Interviewer: How does a helix grip a surface where acidic side chains sit right beside greasy ones? That is the problem posed by this site on an acyl carrier protein from Elusimicrobiota, and our candidate is a 94-residue minibinder.

Target: MIKEEIIRKVNDALIKEFELDPAVMKPDANFFADLGLDSLDAVDMVVVLEQAFKVKMRTNYEIGKIITLNDLYNYIEGLMKKNV

Starting binder: SPAEKMIFRVKEALRFIEAILEEMIEEPVKDPKIKKEMYQFVNKAASDEYEKVKEVIEEQDEKGEEIDEDEVRRMLRKFSEDMKRIIKELIKQQ

Computed backbone of the complex, before any changes:
């Protein structure tokens, strides 16, 4: 799966799940400050993305480093490379 | 059950909050002893908050009430914001 497909699929899933305005889906958008999501939303986000990409996300150590949409895209790209 | 599912979600949400707080500590706190103490403080605070939120959920469940997800969200947001404020202040005091 190429990076552009990952970006589209992540954005589509998040916009649908959280009813986000597509205009705020900038690569540098902060999940909490810019997208208005909270820690329970983060739990839900993991579930939605695991289903969409058929992966298991490790949320313990790495979640503190995933702050923006671009961080998330890069994280998922790394997971997809390991699975393929 | 709805209560058990919400308690599990709360546990996961607090792990996210704890990870974020630990990331805030990692780079600016240079003294290993102070860093360890701050991690322990965060861990204890998150554990205490988990028990508080769990108790609220269990009381609602015991009364036959629907679980008030908005209240749970408010408790977690307040905890996250309070802890961020405390951690930032502790970092400044170094």
């Amino acid at each position: 799966m190429i990076k552009e497909e990952i970006i589209r699929k992540v954005n589509d899933a998040l916009i649908k799940e959280f009813e986000l305005d597509p205009a705020v889906m900038k690569p540098d958008a902060n999940f909490f400050a810019d997208l208005g999501l909270d820690s329970l939303d983060a739990v839900d986000m993991v579930v939605v993305l695991e289903q969409a990409f058929k992966v298991k996300m490790r949320t313990n150590y790495e979640i503190g480093k995933i702050i923006t949409l671009n961080d998330l895209y890069n994280y998922i790209e790394g997971l997809m490379k390991k699975n393929v | 059950s709805p209560a058990e599912k919400m308690i599990f979600r709360v546990k996961e949400a607090l792990r996210f909050i704890e990870a974020i707080l630990e990331e805030m500590i990692e780079e600016p706190v240079k003294d290993p002893k102070i860093k360890k103490e701050m991690y322990q403080f965060v861990n204890k605070a998150a554990s205490d908050e988990y028990e508080k939120v769990k108790e609220v959920i269990e009381e609602q469940d015991e009364k036959g009430e629907e679980i008030d997800e908005d209240e749970v969200r408010r408790m977690l947001r307040k905890f996250s914001e309070d802890m961020k404020r405390i951690i930032k202040e502790l970092i400044k005091q170094q």

Designer: All structures and outcomes here are computed, and none has been confirmed by experiment. The binder meets the target through helices 1 and 3. Each step is compared with the reference, the best design so far.

Interviewer: Start in helix 1 with A13M and E23Q. A13 sits against target S39 and L40, while E23 grazes target G64 and K65. Worth it?

Designer: Probably not; binding is predicted to fall sharply. No reliable complex emerges. Methionine may be too long for alanine's space, though the two changes can't be separated.

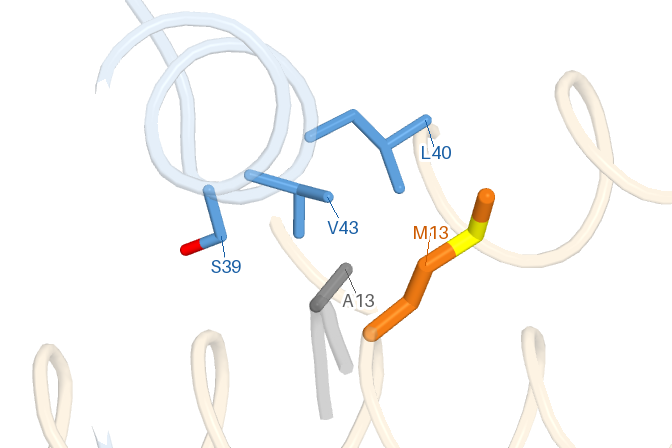
A13M beside target S39, L40 and V43, with the old side chain gray, the new one orange and target residues blue. Throughout, dashed lines are the polar contacts of just the one model drawn; the text follows the consensus of the predictions, so the two can differ.

Interviewer: Take R9Y with A13L. R9, also in helix 1, touches target L40 and forms a salt bridge with D44. How does this stack up against the reference?

Designer: Far behind in predicted binding, with no dependable pose. Tyrosine lacks the charge for that bridge, and leucine may crowd target S39 and L40.

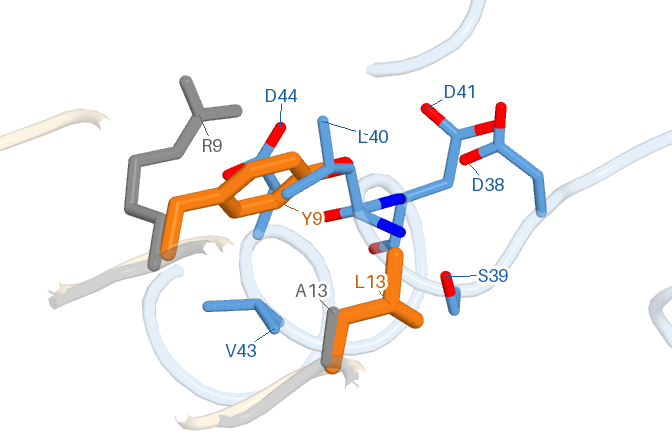
R9Y and A13L, laid onto the earlier pose, near target S39, L40 and D44.

Interviewer: Now A13L with F16L. F16, a turn further along, lies against target A42, V43, T59 and I63. Is that neutral for binding?

Designer: No, it's predicted to be very detrimental. Again the placement is uncertain. Enlarging A13 is the common thread, though leucine at 16 could contribute.

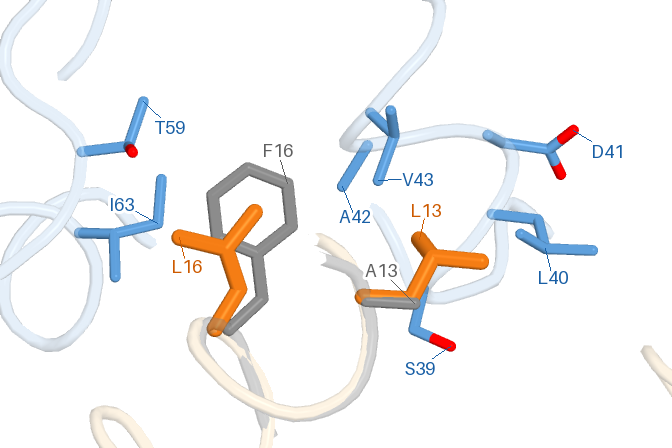
F16L and A13L, laid onto the earlier pose, near target S39, L40, A42 and V43.

Interviewer: Rate F16I plus K88E for affinity. F16 covers that same patch, and K88 in helix 3 has no stable target contact.

Designer: Positive, the prediction says, so both carry forward. I16 keeps target A42 and V43 while giving up T59 and I63, and E88 stays clear. A compact, branched side chain may seat the helix better, but the contacts alone don't explain the gain.

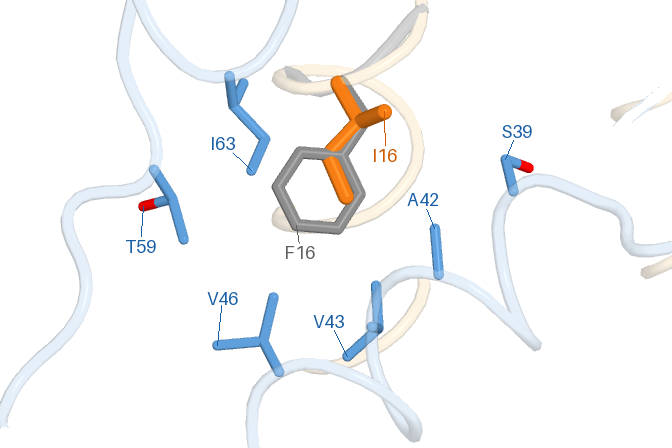
F16I with target A42, V43, T59 and I63.

Interviewer: Next, A19E and R77H. A19 in helix 1 brushes target N60, Y61, I63 and G64. R77 in helix 3 forms a salt bridge with target D38. Better affinity than the reference?

Designer: No, poorer predicted affinity. H77 loses D38, E19 only skims target Y61 through G64, and binder E23 slips off G64. The lost bridge could matter, as could placing an acid near target E62.

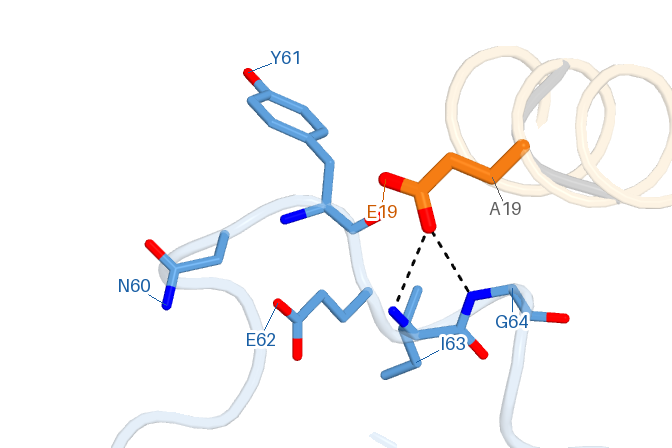
A19E beside target N60 through G64.

Interviewer: Would R15K with R77Q be an improvement? R15 in helix 1 hydrogen-bonds to target T59, including its backbone, and R77 again pairs with D38.

Designer: No, roughly equal in predicted binding, so the reference stays. Neither new residue holds a contact, but binder R73 now nestles against D38. Both arginines seem dispensable, which shifts suspicion in the previous step toward A19E or histidine itself.

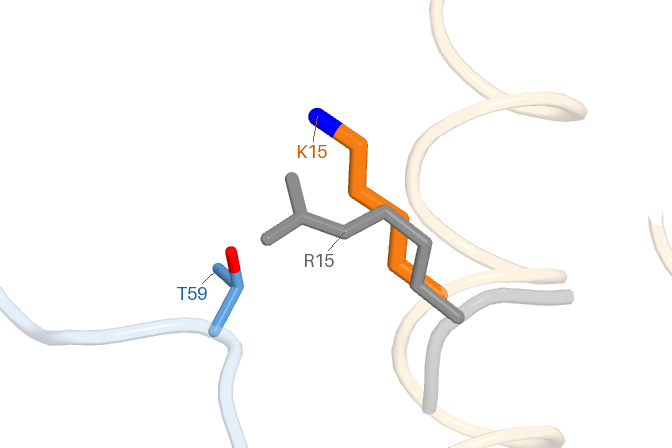
R15K near target T59.

Interviewer: What about A13R and R77Y, replacing the alanine against target S39 and L40 and the arginine at D38? Worth trying?

Designer: Probably not; a large drop in binding is predicted, and no clear complex forms. Since R77 seems replaceable, arginine's bulk at 13 is the likelier problem, though tyrosine at 77 isn't cleared.

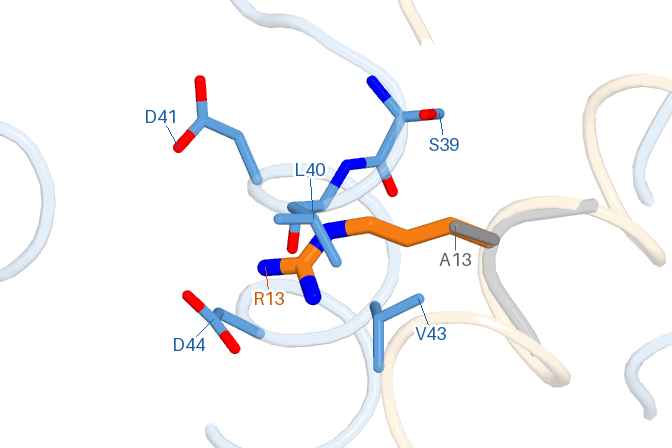
A13R, laid onto the earlier pose, near target S39, L40 and V43.

Interviewer: In the reference, E23 touches target G64 and forms a salt bridge with K65, while V72 in helix 3 grazes target L40. Where does E23D with V72Y stand?

Designer: Behind, by prediction. D23 keeps the bridge but loses G64, and Y72 makes no lasting contact. Target L40 gains binder M6 and loses R9. The shorter acid may cover less surface, or the tyrosine may shift the helices.

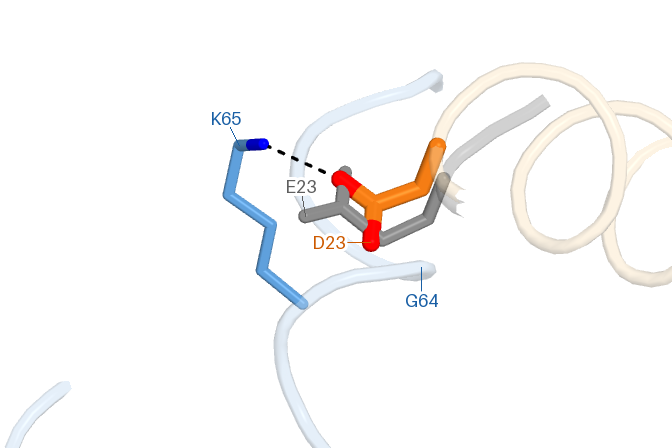
E23D with target G64 and K65.

Interviewer: Consider R9H and R73P. R9 pairs with target D44, R73 in helix 3 with D38 and D41, and both touch L40. Neutral?

Designer: No, strongly detrimental to predicted binding, with no trustworthy pose. Both positive charges facing those acids are gone, and proline probably disrupts helix 3 too.

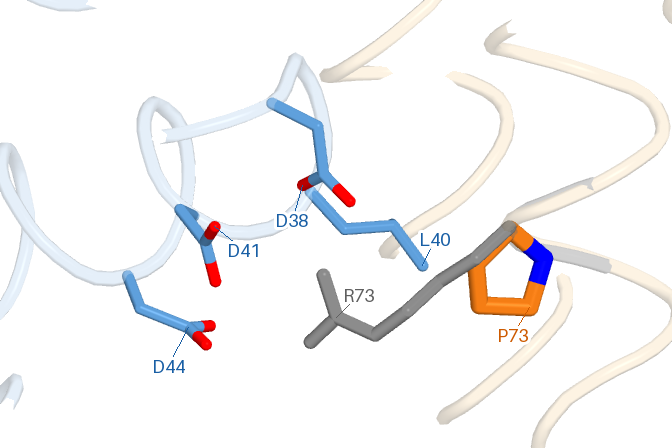
R73P, laid onto the earlier pose, near target D38, L40 and D41.

Interviewer: How would you rate I17E with E23V? I17 in helix 1 rests on target S39, and E23 contacts G64 and K65.

Designer: Most likely positive for predicted affinity, and this becomes the reference. E17 stays against S39 and adds a hydrogen bond to it. V23 trades the salt bridge for close contact with target Y61, G64 and K65. A carboxylate suits serine's hydroxyl and valine suits an aromatic ring, so either could help.

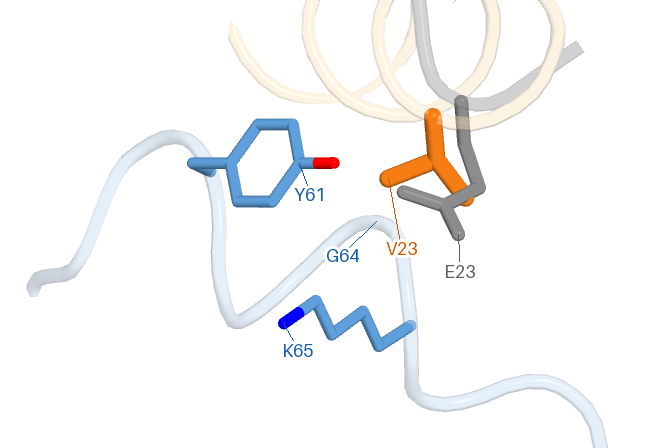
E23V with target Y61, G64 and K65.

Interviewer: E12 in helix 1 leans on target V43, and V23 now has that Y61 patch. Does E12L with V23Q give better affinity?

Designer: No, predicted affinity is much poorer. L12 still meets V43, but Q23 keeps only K65, and binder E22 loses Y61. Uncovering that ring is a plausible cause, although removing the glutamate at 12 may also cost something.

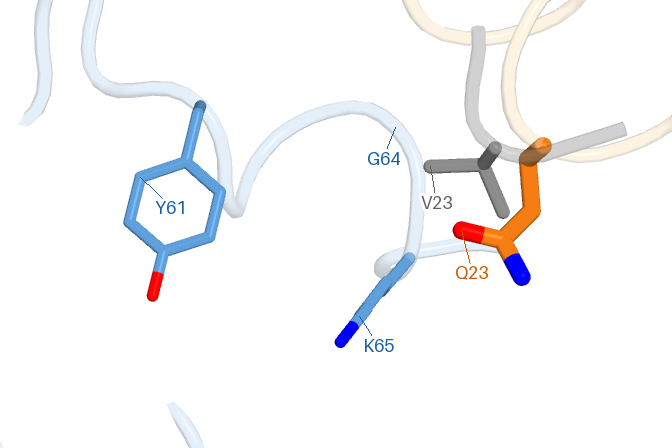
V23Q with target Y61, G64 and K65.

Interviewer: Further along helix 1, E22 lies against target Y61 and E26 just reaches it. Is E22L with E26N predicted to be an improvement?

Designer: Yes, an improvement in modelled binding, and both are kept. L22 rests on Y61, while N26 touches it and forms a hydrogen bond. Leucine suits the ring and an amide suits a polar partner. Shedding negative charge near an acidic target may help as well.

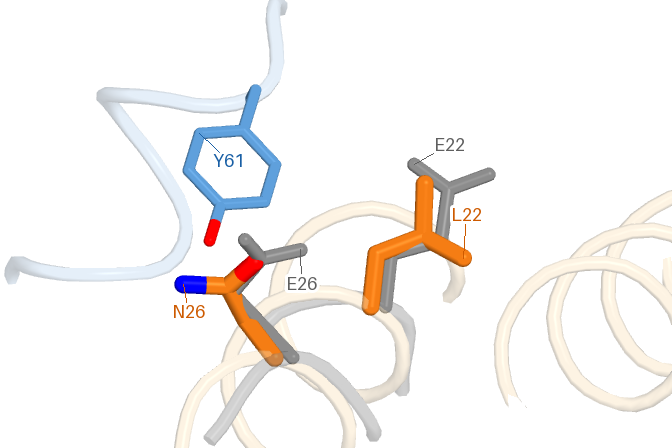
E22L and E26N around target Y61.

Interviewer: Try I16Y and V23S. I16 currently contacts target A42, V43 and T59, and V23 contacts Y61, G64 and K65. Worthwhile?

Designer: Probably not; binding is predicted to fall steeply. Y16 reaches target F32, A42 and I63 and hydrogen-bonds to the I66 backbone, but S23 merely skims G64. Binder A19 loses Y61, and the hydrogen bonds from E12 to T59 and N26 to Y61 vanish. The large ring may displace the helix, while serine offers little nonpolar surface.

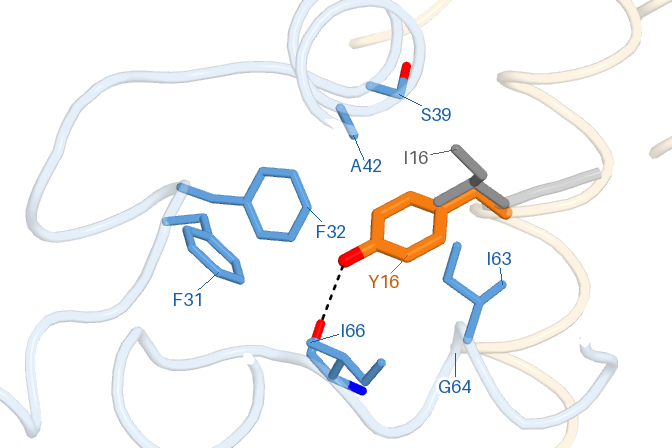
I16Y with target F32, A42, I63 and I66.

Interviewer: A13 still faces target S39 and L40, and A19 now lies against Y61. How does A13T with A19V compare with the reference?

Designer: Far behind on predicted binding, without a convincing pose. Even modest branching may be too much at these close approaches, and both residues favor a helix less than alanine does.

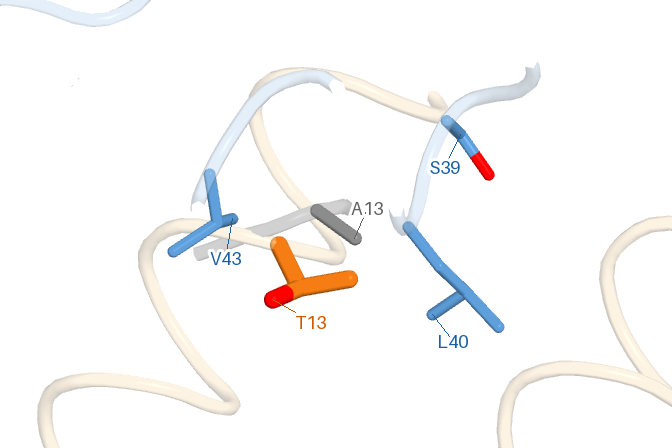
A13T beside target S39, L40 and V43.

Interviewer: Is R9E with L76F neutral? R9 pairs with target D44, and both it and L76 in helix 3 touch target L40.

Designer: No, it's expected to harm binding greatly, and the pose is unresolved. Glutamate would likely repel D44, and phenylalanine may overfill the space beside L40.

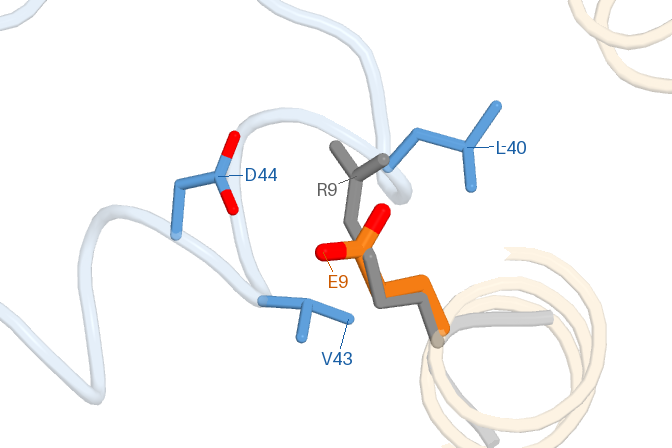
R9E near target L40, V43 and D44.

Interviewer: Rate I16T with L76K. I16 covers target A42, V43 and T59, and L76 covers L40.

Designer: Strongly negative for predicted affinity, with no credible placement. Both put polar groups against hydrophobic side chains, probably burying them without partners.

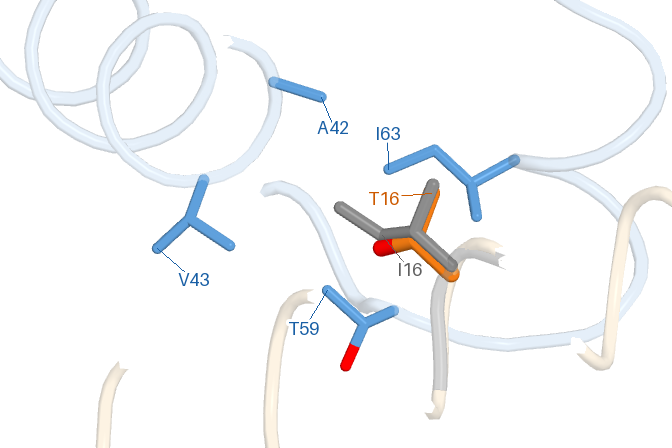
I16T, laid onto the earlier pose, near target A42, V43 and T59.

Interviewer: Which design comes out best overall?

Designer: The one carrying F16I, I17E, E22L, E23V, E26N and K88E. Its predicted binding is far better than the start's, and its interface is modelled with confidence.

Final binder: SPAEKMIFRVKEALRIEEAILLVMINEPVKDPKIKKEMYQFVNKAASDEYEKVKEVIEEQDEKGEEIDEDEVRRMLRKFSEDMKRIIEELIKQQ

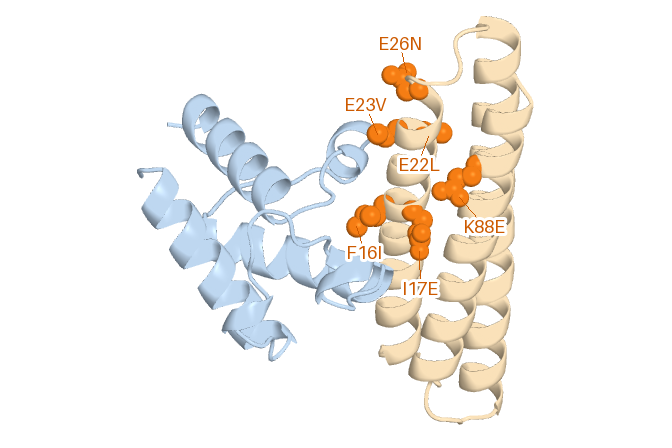
The final complex, with the target pale blue, the binder pale orange and side chains that differ from the start as orange spheres.

Interviewer: So what does this target want from a binder?

Designer: Changes came in pairs, so each preference is an inference. Around target L40, the predictions favor a small A13 and an aliphatic L76, with R9 and R73 meeting the acids D44, D38 and D41. They favor a compact hydrophobe, I16, over target A42 and V43, and a hydrogen-bond acceptor, E17, at S39. Binder E12 and I20 hold target T59 and F32 in the final model. Target Y61 is best served by nonpolar A19, L22 and V23, plus the amide of N26. Binder R15 and R77 look more negotiable.

The predictions argue against enlarging position 13, removing the positive charges at 9 and 73, putting proline in helix 3, or placing polar side chains at 16, 23 or 76.